Client: How does a binder grip a surface where oily side chains lie among charged ones? My target is peptide-methionine (R)-S-oxide reductase from Micavibrio aeruginosavorus, and my design is a 90-residue minibinder.

Target sequence: MGLDRQDFLHISSYGLNLGYIKTMKTDLSRRLFLGSAIGAAVMAALPVRAMADMINFNFLKKKNTSFPYQLTDKEWFDKLGPEGFKVLRAGENETAGTSPLLRETRKGTYACRGCGEAQFASNAKVMANDWPTFRRPINAKNIGTSADFGILLPRTEVHCAKCGSHLGYKFMAQEQQGADQWLYPINGISLEFRPA

Starting binder: EEIYKDDNVRIEELDDGTTLVFYRKDPNTDTWQFIVFDKDGDIRVVGVSDGRTVIFKVVDKDDNVKEIIIERPGKMTIDDLIKLIEEILE

Predicted starting complex, target first:
């Protein structure tokens, strides 16, 4: 038994059909199962493993019923597409510096791409290199927050209060002169810009 | 049954209403991501394949997530992945 190794393989409740699994050697059975992790194979498998690790089912399950605007997972996926779904619904973040909204300078409104709720206005936008960044939302009631224990430091996550879609983060920025201000770095893919 | 297909996307629907969506950004690779929705529109399986290795994350009936990894020396096609997903859902 044990396909590749024991570390990823689990015989599930798929009956006796799942009690037999071909290893990763030569054949794929109609039954399943196990993981690999070996020198050259590890290098070949790293992109797949890294992509798989970015999928966070626990985040999806916990968001299900608390928001006024709700869709099924499939409806969200159809609406947002794969990259939007990963950010807005699975809680991933877009790569720094990639949003076209970093260069958006027109007057207007930045709405939640998930449900259309107005979130930020252009008059609150500040210059930033990594993610579209704002000093404040249009209305604090439109924003929900949660604690986020990221890899290095805890962060305050912000999401749309209407549909629960992940937007980004907030933190208090302090300057040398004690000019405190809130900053909201936001995933551009979570926003739809509506020019005035 | 095949619902839609192009170089970057393939969508299949099974007889029980299960929907399988395979997607890739680069059509020149064998790398596919996929999501499986049950008849109610809830996610039951997600995964990625590079044609040689596939990793599944499976939501069981108690909403626990289990991981399955399958690797073989030949290329796994989308049809191969569909068969594996059908076995996982049994």
């Amino acid at each position: 038994m044990g396909l590749d190794r024991q570390d990823f393989l689990h015989i599930s409740s798929y009956g006796l059909n799942l009690g037999y699994i071909k290893t990763m050697k030569t054949d794929l059975s109609r039954r399943l199962f196990l993981g690999s992790a070996i020198g050259a194979a590890v290098m070949a498998a790293l992109p797949v493993r890294a992509m798989a690790d970015m999928i966070n089912f626990n985040f999806l399950k916990k968001k299900n019923t608390s928001f006024p605007y709700q869709l099924t997972d499939k409806e969200w996926f159809d609406k947002l597409g794969p990259e939007g779904f990963k950010v807005l619904r699975a809680g991933e973040n877009e790569t720094a510096g990639t949003s076209p909204l970093l260069r958006e300078t027109r007057k207007g409104t930045y709405a939640c791409r998930g449900c259309g709720e107005a979130q930020f206005a252009s008059n609150a936008k500040v210059m930033a290199n990594d993610w579209p960044t704002f000093r404040r939302p249009i209305n604090a009631k439109n924003i929900g927050t949660s604690a986020d224990f990221g890899i290095l430091l805890p962060r305050t996550e912000v999401h749309c209060a209407k549909c629960g879609s992940h937007l980004g983060y907030k933190f208090m920025a302090q300057e040398q002169q004690g000019a405190d201000q809130w900053l909201y770095p936001i995933n551009g893919i979570s926003l739809e810009f509506r020019p005035a | 049954e095949e619902i839609y297909k192009d170089d970057n996307v393939r969508i299949e629907e099974l007889d029980d209403g299960t929907t399988l969506v395979f997607y890739r950004k680069d059509p020149n690779t064998d790398t596919w991501q996929f999501i499986v929705f049950d008849k109610d529109g809830d996610i039951r399986v997600v995964g990625v394949s590079d044609g040689r290795t596939v990793i599944f994350k499976v939501v069981d009936k108690d909403d626990n997530v289990k991981e399955i990894i399958i690797e073989r020396p030949g290329k796994m096609t989308i049809d191969d992945l569909i068969k594996l997903i059908e076995e996982i859902l049994e």

Consultant: It has to cover the nonpolar groups without cutting charges off from water or a partner. All the structures and binding effects we discuss are computed, not measured. Your starting design has no reliably predicted pose, and it is the current lead until a mutant beats it.

Client: Could the binder mutations F37L and V48L boost affinity?

Consultant: No, they are predicted to reduce it. Both keep strand positions hydrophobic while changing their shape, but neither design docks convincingly, so contacts cannot tell us why.

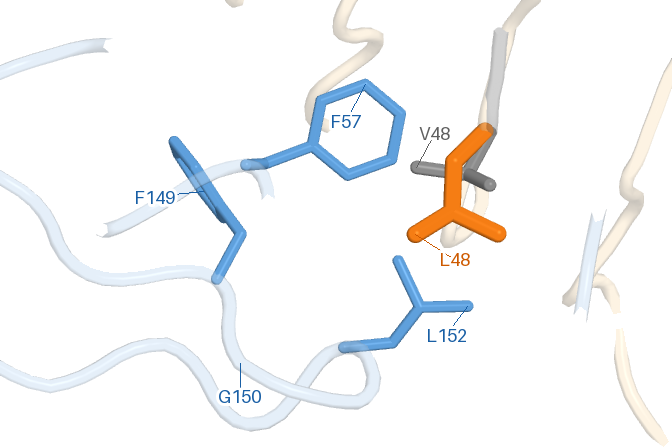
V48L near target Phe57, Phe149 and Leu152, with the old binder overlaid on the new pose; close-ups show the old side chain gray, the new orange and target residues blue. These views use one predicted model apiece and draw its polar contacts as dashes; the text follows the consensus of the predictions, so the two can differ.

Client: Does F37E with I55V make a better binder?

Consultant: No, a worse one in the model. A ring becomes a carboxylate and an isoleucine loses a carbon. Less hydrophobic surface might matter, but the pose remains uncertain.

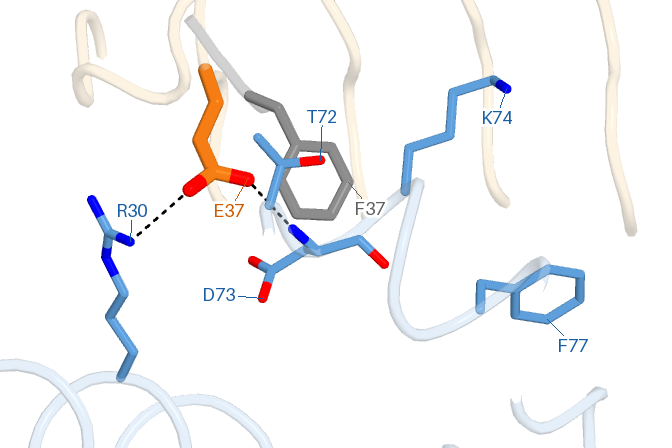
F37E with target Asp73, Lys74 and Phe77.

Client: Suppose someone swaps in D63Q and E90A. Is that an upgrade?

Consultant: More of a wash, computationally. Binder Gln63 rests against target Lys61, while Ala90 finds no lasting partner. Removing these negative charges brings no clear gain, so the starting design stays.

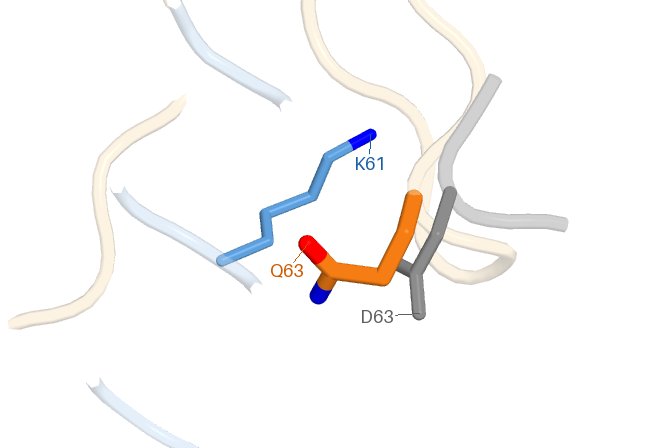
D63Q with target Lys61.

Client: Say whether K66N with E87R hurts or helps.

Consultant: It hurts predicted binding. The binder loses a positive charge on a strand and reverses a negative one on its helix. Without a dependable pose, I cannot trace the cause.

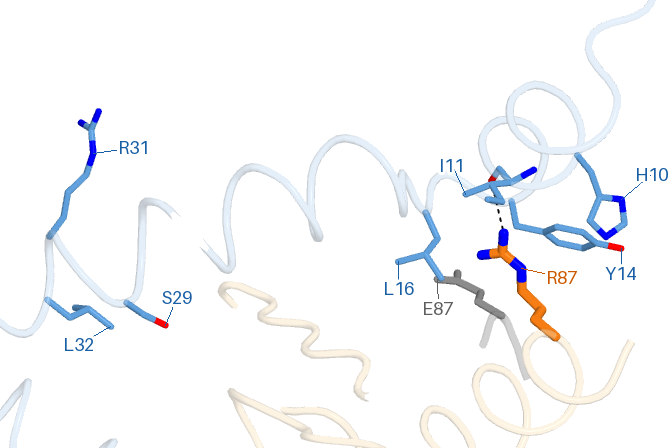
E87R with target His10, Tyr14 and Arg31.

Client: So if I introduce E67Y and E71T, does binding go down?

Consultant: Yes, it is expected to drop. Two glutamates on one binder strand become neutral, but the placement is again too uncertain to explain the loss.

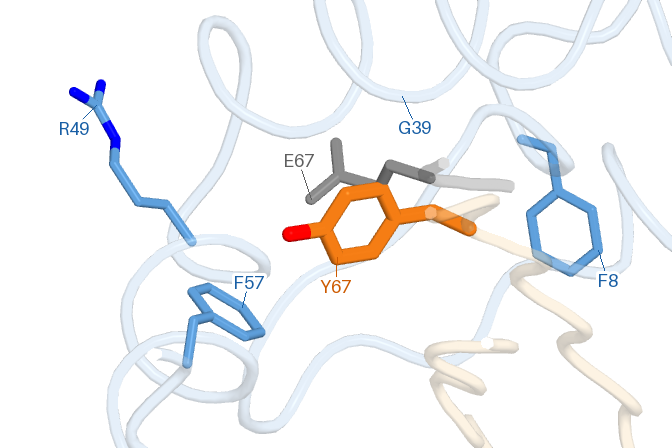
E67Y with target Phe8, Arg49 and Phe57.

Client: Characterise the outcome of I35W with D50N.

Consultant: Greatly improved binding is predicted, and this becomes the current lead. A defined pose emerges, with binder Trp35, on a strand, against target Phe77, Pro82 and Lys86. Binder Asn50, in a loop, meets target Val48. A broad indole plausibly suits the rings and the lysine's carbon chain, and a neutral amide may sit beside valine more easily than a carboxylate. The mutations arrive together, so they share the credit.

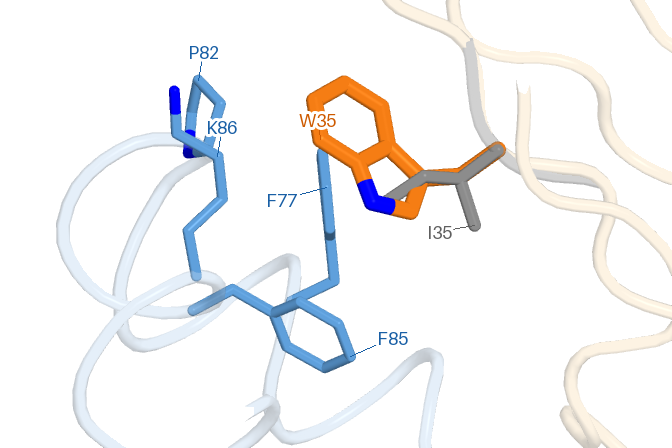
I35W with target Phe77, Pro82, Phe85 and Lys86, the old binder overlaid on the new pose.

Client: Could Y23R and V59K strengthen binding?

Consultant: No, they likely weaken it sharply. Binder Tyr23 lies against target Pro82 and Glu83 and hydrogen-bonds to the glutamate; arginine keeps only the proline, despite its complementary charge. Binder position 59 trades target Phe57 for Leu60, and in the shifted pose Trp35 loses target Lys86. Long, charged side chains seem poor substitutes for this packing.

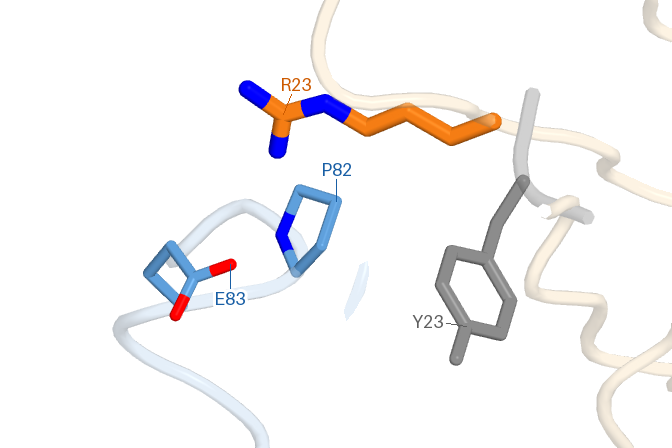
Y23R with target Pro82 and Glu83.

Client: Does W35Y with T53I improve the binder?

Consultant: No, it is predicted to bind less well. Binder Tyr35 keeps target Phe77 but loses Pro82 and Lys86, suggesting that a single ring cannot span the patch. Binder Ile53 settles against target Val48, which threonine only grazes. As the pose moves, binder Lys57 also leaves the like charge of target Arg49 and bonds to the Ala52 backbone, but these gains fall short.

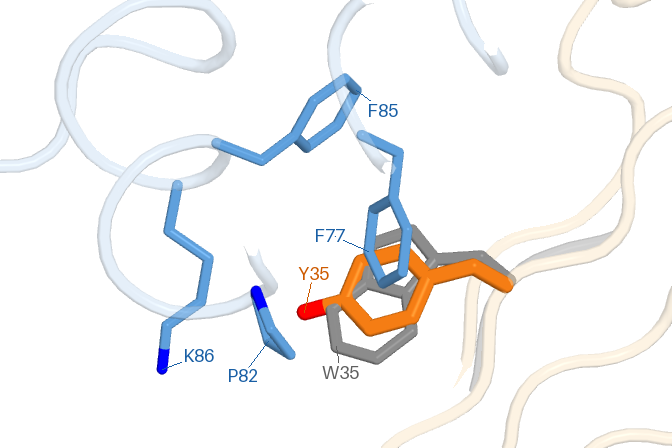
W35Y with target Phe77, Pro82, Phe85 and Lys86.

Client: Would swapping in F37Y and D63Y be an upgrade?

Consultant: No, a major predicted downgrade, with no trustworthy pose left. In the current lead, binder Phe37 nestles against target Asp73, Lys74 and Phe77, while binder Asp63 contacts target Lys61 and makes a backbone hydrogen bond with it. Either the added hydroxyl at 37 or the bulk at 63 might disturb that fit.

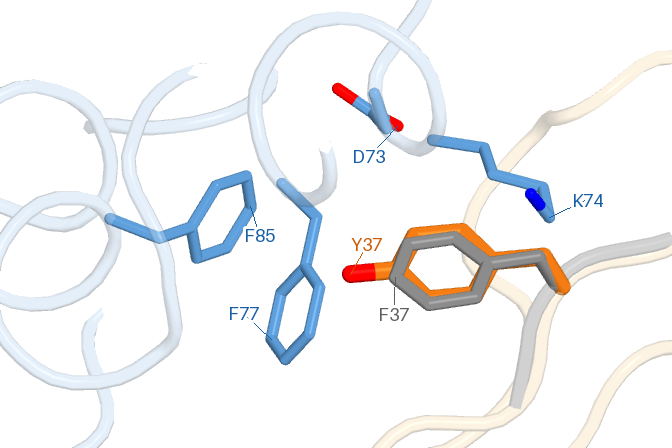
F37Y with target Asp73, Lys74, Phe77 and Phe85, the mutant overlaid on the earlier design's pose.

Client: Do K25R and I43V hurt or help?

Consultant: They hurt considerably in the model. Binder Ile43, in a loop, contacts target Phe57, Asp73 and Phe85. Valine keeps Asp73 and the backbone hydrogen bond to it, but exchanges both rings for Leu60, perhaps because it is too short. Binder Lys25 only brushes target Glu83; in the shifted pose, arginine pairs with Glu92 but also approaches the positive Lys86.

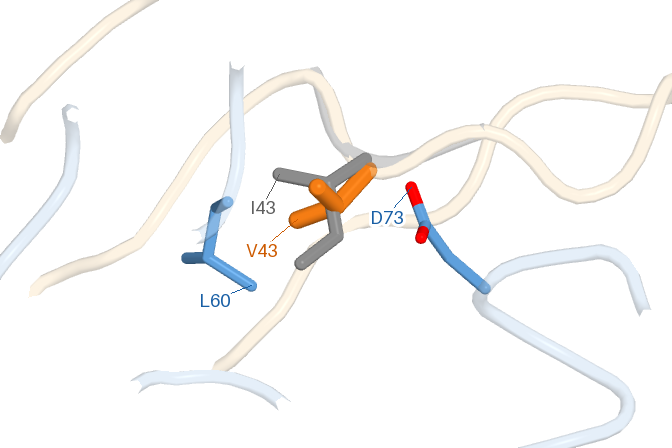
I43V with target Leu60 and Asp73, the old binder overlaid on the new pose.

Client: If I introduce Q33E and W35L, does binding go down?

Consultant: Yes, the prediction is a steep drop. Binder Glu33 turns a hydrogen bond with target Lys86 into a salt bridge but gives up Met51. Binder Leu35 keeps target Phe77 and finds Phe59 and Phe85 in place of Pro82 and Lys86. The binder moves, and its Tyr23 lets go of target Glu83. Like tyrosine, leucine seems unable to reproduce tryptophan's reach, though neither is tested alone.

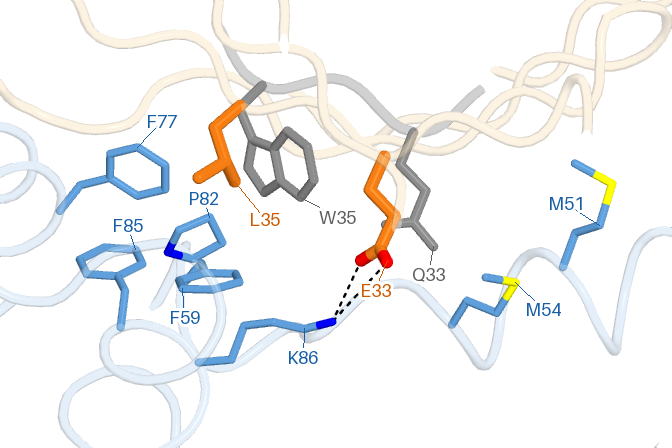
Q33E and W35L with target Met51, Phe77, Pro82 and Lys86.

Client: How would you characterise I43L with R44Y?

Consultant: Improved binding is predicted, making this the current lead. Binder Leu43 keeps all of isoleucine's partners, and Tyr44 lightly touches target Arg5 and Phe57, where arginine has no stable contact. With a shift in pose, binder Lys57 leaves target Arg49 and hydrogen-bonds to the backbone of target Ile55. Easing that repulsion while preserving the packing may explain the gain, but I cannot assign it to either mutation.

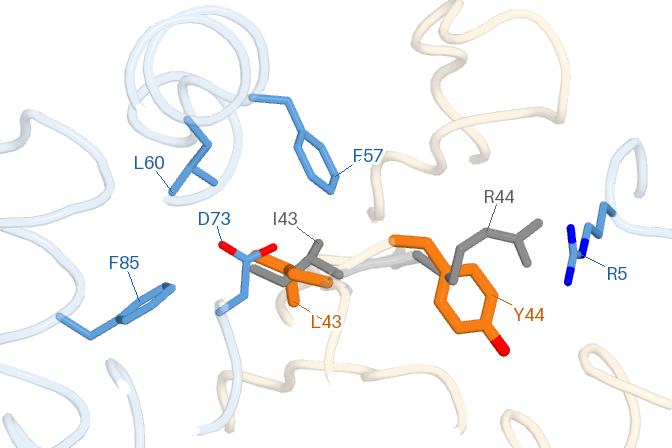
I43L and R44Y with target Arg5, Phe57, Asp73 and Phe85, the old binder overlaid on the new pose.

Client: Could K25S and E71Q raise affinity?

Consultant: No, they likely lower it. Binder Ser25 skims target Glu83 just as lysine does. Binder Gln71, unlike glutamate, engages target Phe8 through packing and a backbone hydrogen bond, and binder Arg72 pairs with target Asp7. However, the shift separates binder Leu43 from target Phe57, which may cost more than the new contacts repay.

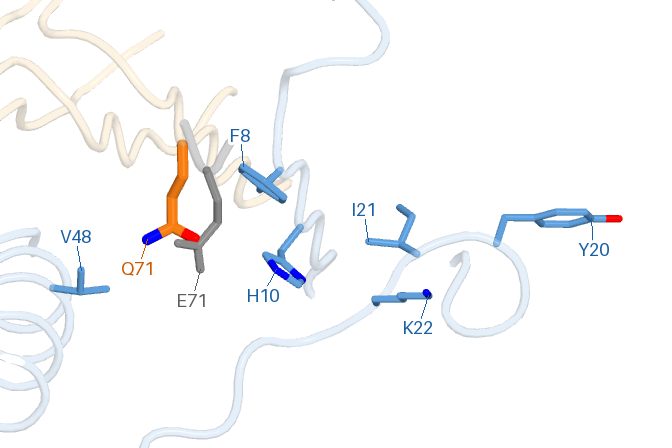
E71Q with target Phe8, His10 and Tyr20.

Client: Do V45M and I55M make a better binder?

Consultant: No, a weaker one by prediction. Binder Ile55 fits against target Val48, Arg49 and Ala52, while methionine holds only Ala52, so a compact, branched side chain may suit that helix better. Binder position 45 merely trades a glancing contact with target Phe57 for one with Leu60. As the pose changes, binder Leu43 again loses Phe57, and Lys57 loses its hydrogen bond.

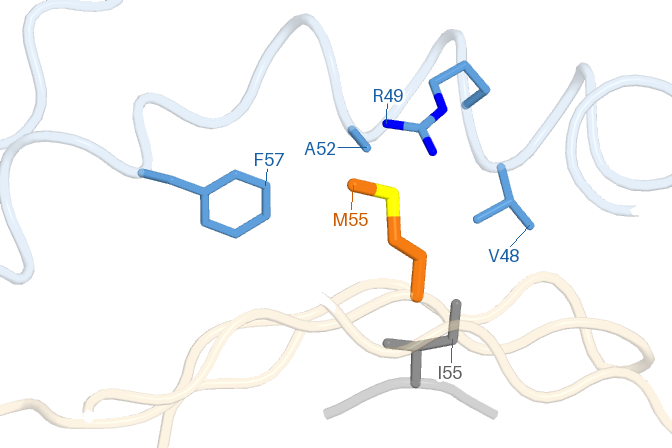
I55M with target Val48, Arg49, Ala52 and Phe57.

Client: Suppose I swap in L43H and G47F. Is that an upgrade?

Consultant: No, a large downgrade in computed binding. Binder His43 only grazes target Lys63 and Asp73, losing both phenylalanines and the backbone hydrogen bond. A polar ring probably suits that hydrophobic spot poorly. Binder Phe47 adds bulk without a lasting contact, whereas glycine just reaches target Ile55, and binder Val46 slips off target Phe57.

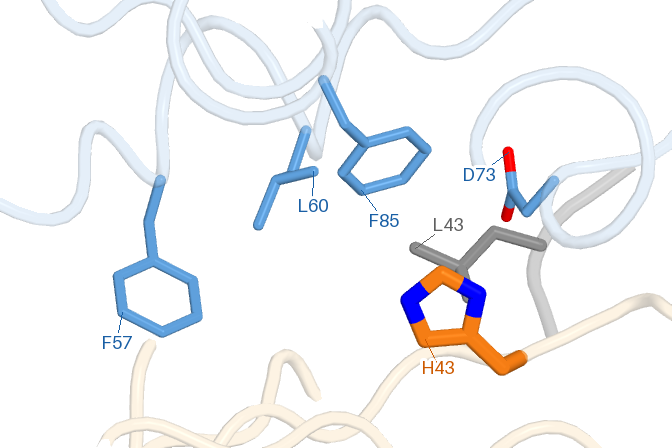
L43H with target Phe57, Leu60, Asp73 and Phe85.

Client: Say whether L84Q with E87N hurts or helps.

Consultant: Neither, according to the prediction. The pose shifts, but these positions on the binder's helix have no persistent target contact before or after, which probably explains the tolerance. The current lead stays.

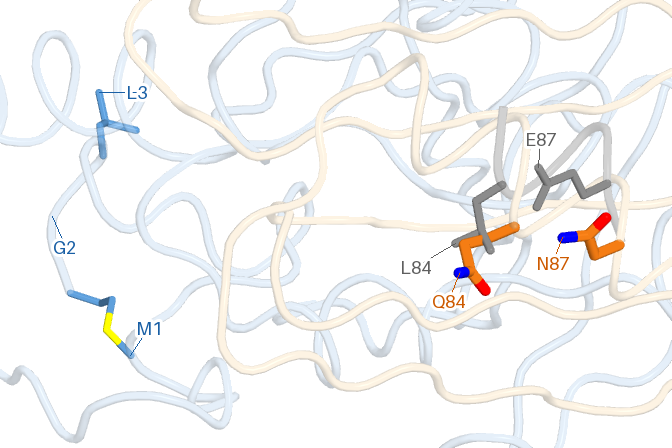
L84Q and E87N with target Met1, Gly2 and Leu3.

Client: Which design comes out best, and what does this target want?

Consultant: The best carries I35W, D50N, I43L and R44Y. It is predicted to bind far better than the start, with a confidently modelled interface.

Final binder: EEIYKDDNVRIEELDDGTTLVFYRKDPNTDTWQFWVFDKDGDLYVVGVSNGRTVIFKVVDKDDNVKEIIIERPGKMTIDDLIKLIEEILE

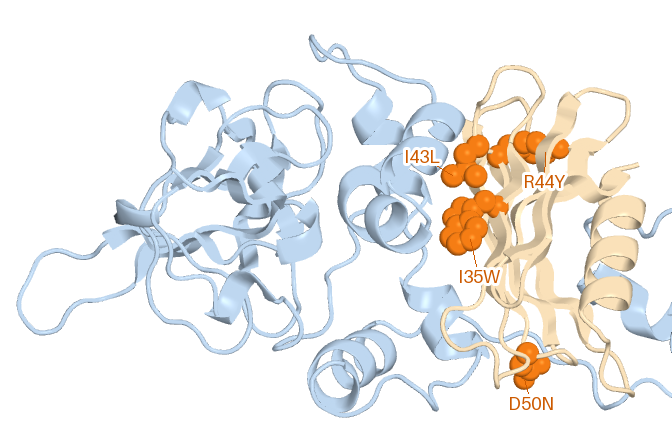
The whole final complex, with the target pale blue, the binder pale orange and side chains that differ from the start as orange spheres.

Consultant: The predictions favor a hydrophobic sheet face with polar partners around it. At binder position 35 they favor tryptophan, spanning target Phe77, Pro82 and Lys86, flanked by the aromatic Phe37 and Tyr23. At 43 they favor leucine or isoleucine, reaching target Phe57 and Phe85. Binder Val46, Val59 and Val65 also cover Phe57, while binder Val48 and Ile55 supply branched side chains against the helix bearing target Ala52, with neutral Asn50 alongside.

The favored polar pairings are binder Tyr23 with target Glu83, Gln33 with Lys86, Glu67 with Arg49, and Lys57 with the backbone of target Ile55. The backbone of the binder's loop at 41 and 43 bonds to target Asp73 and Lys74.

Since the mutations come in pairs, single-position lessons remain inferences. Still, the predictions argue against smaller side chains at 35, short or polar ones at 43, and trading established packing for a salt bridge or for contacts that pull the binder off target Phe57.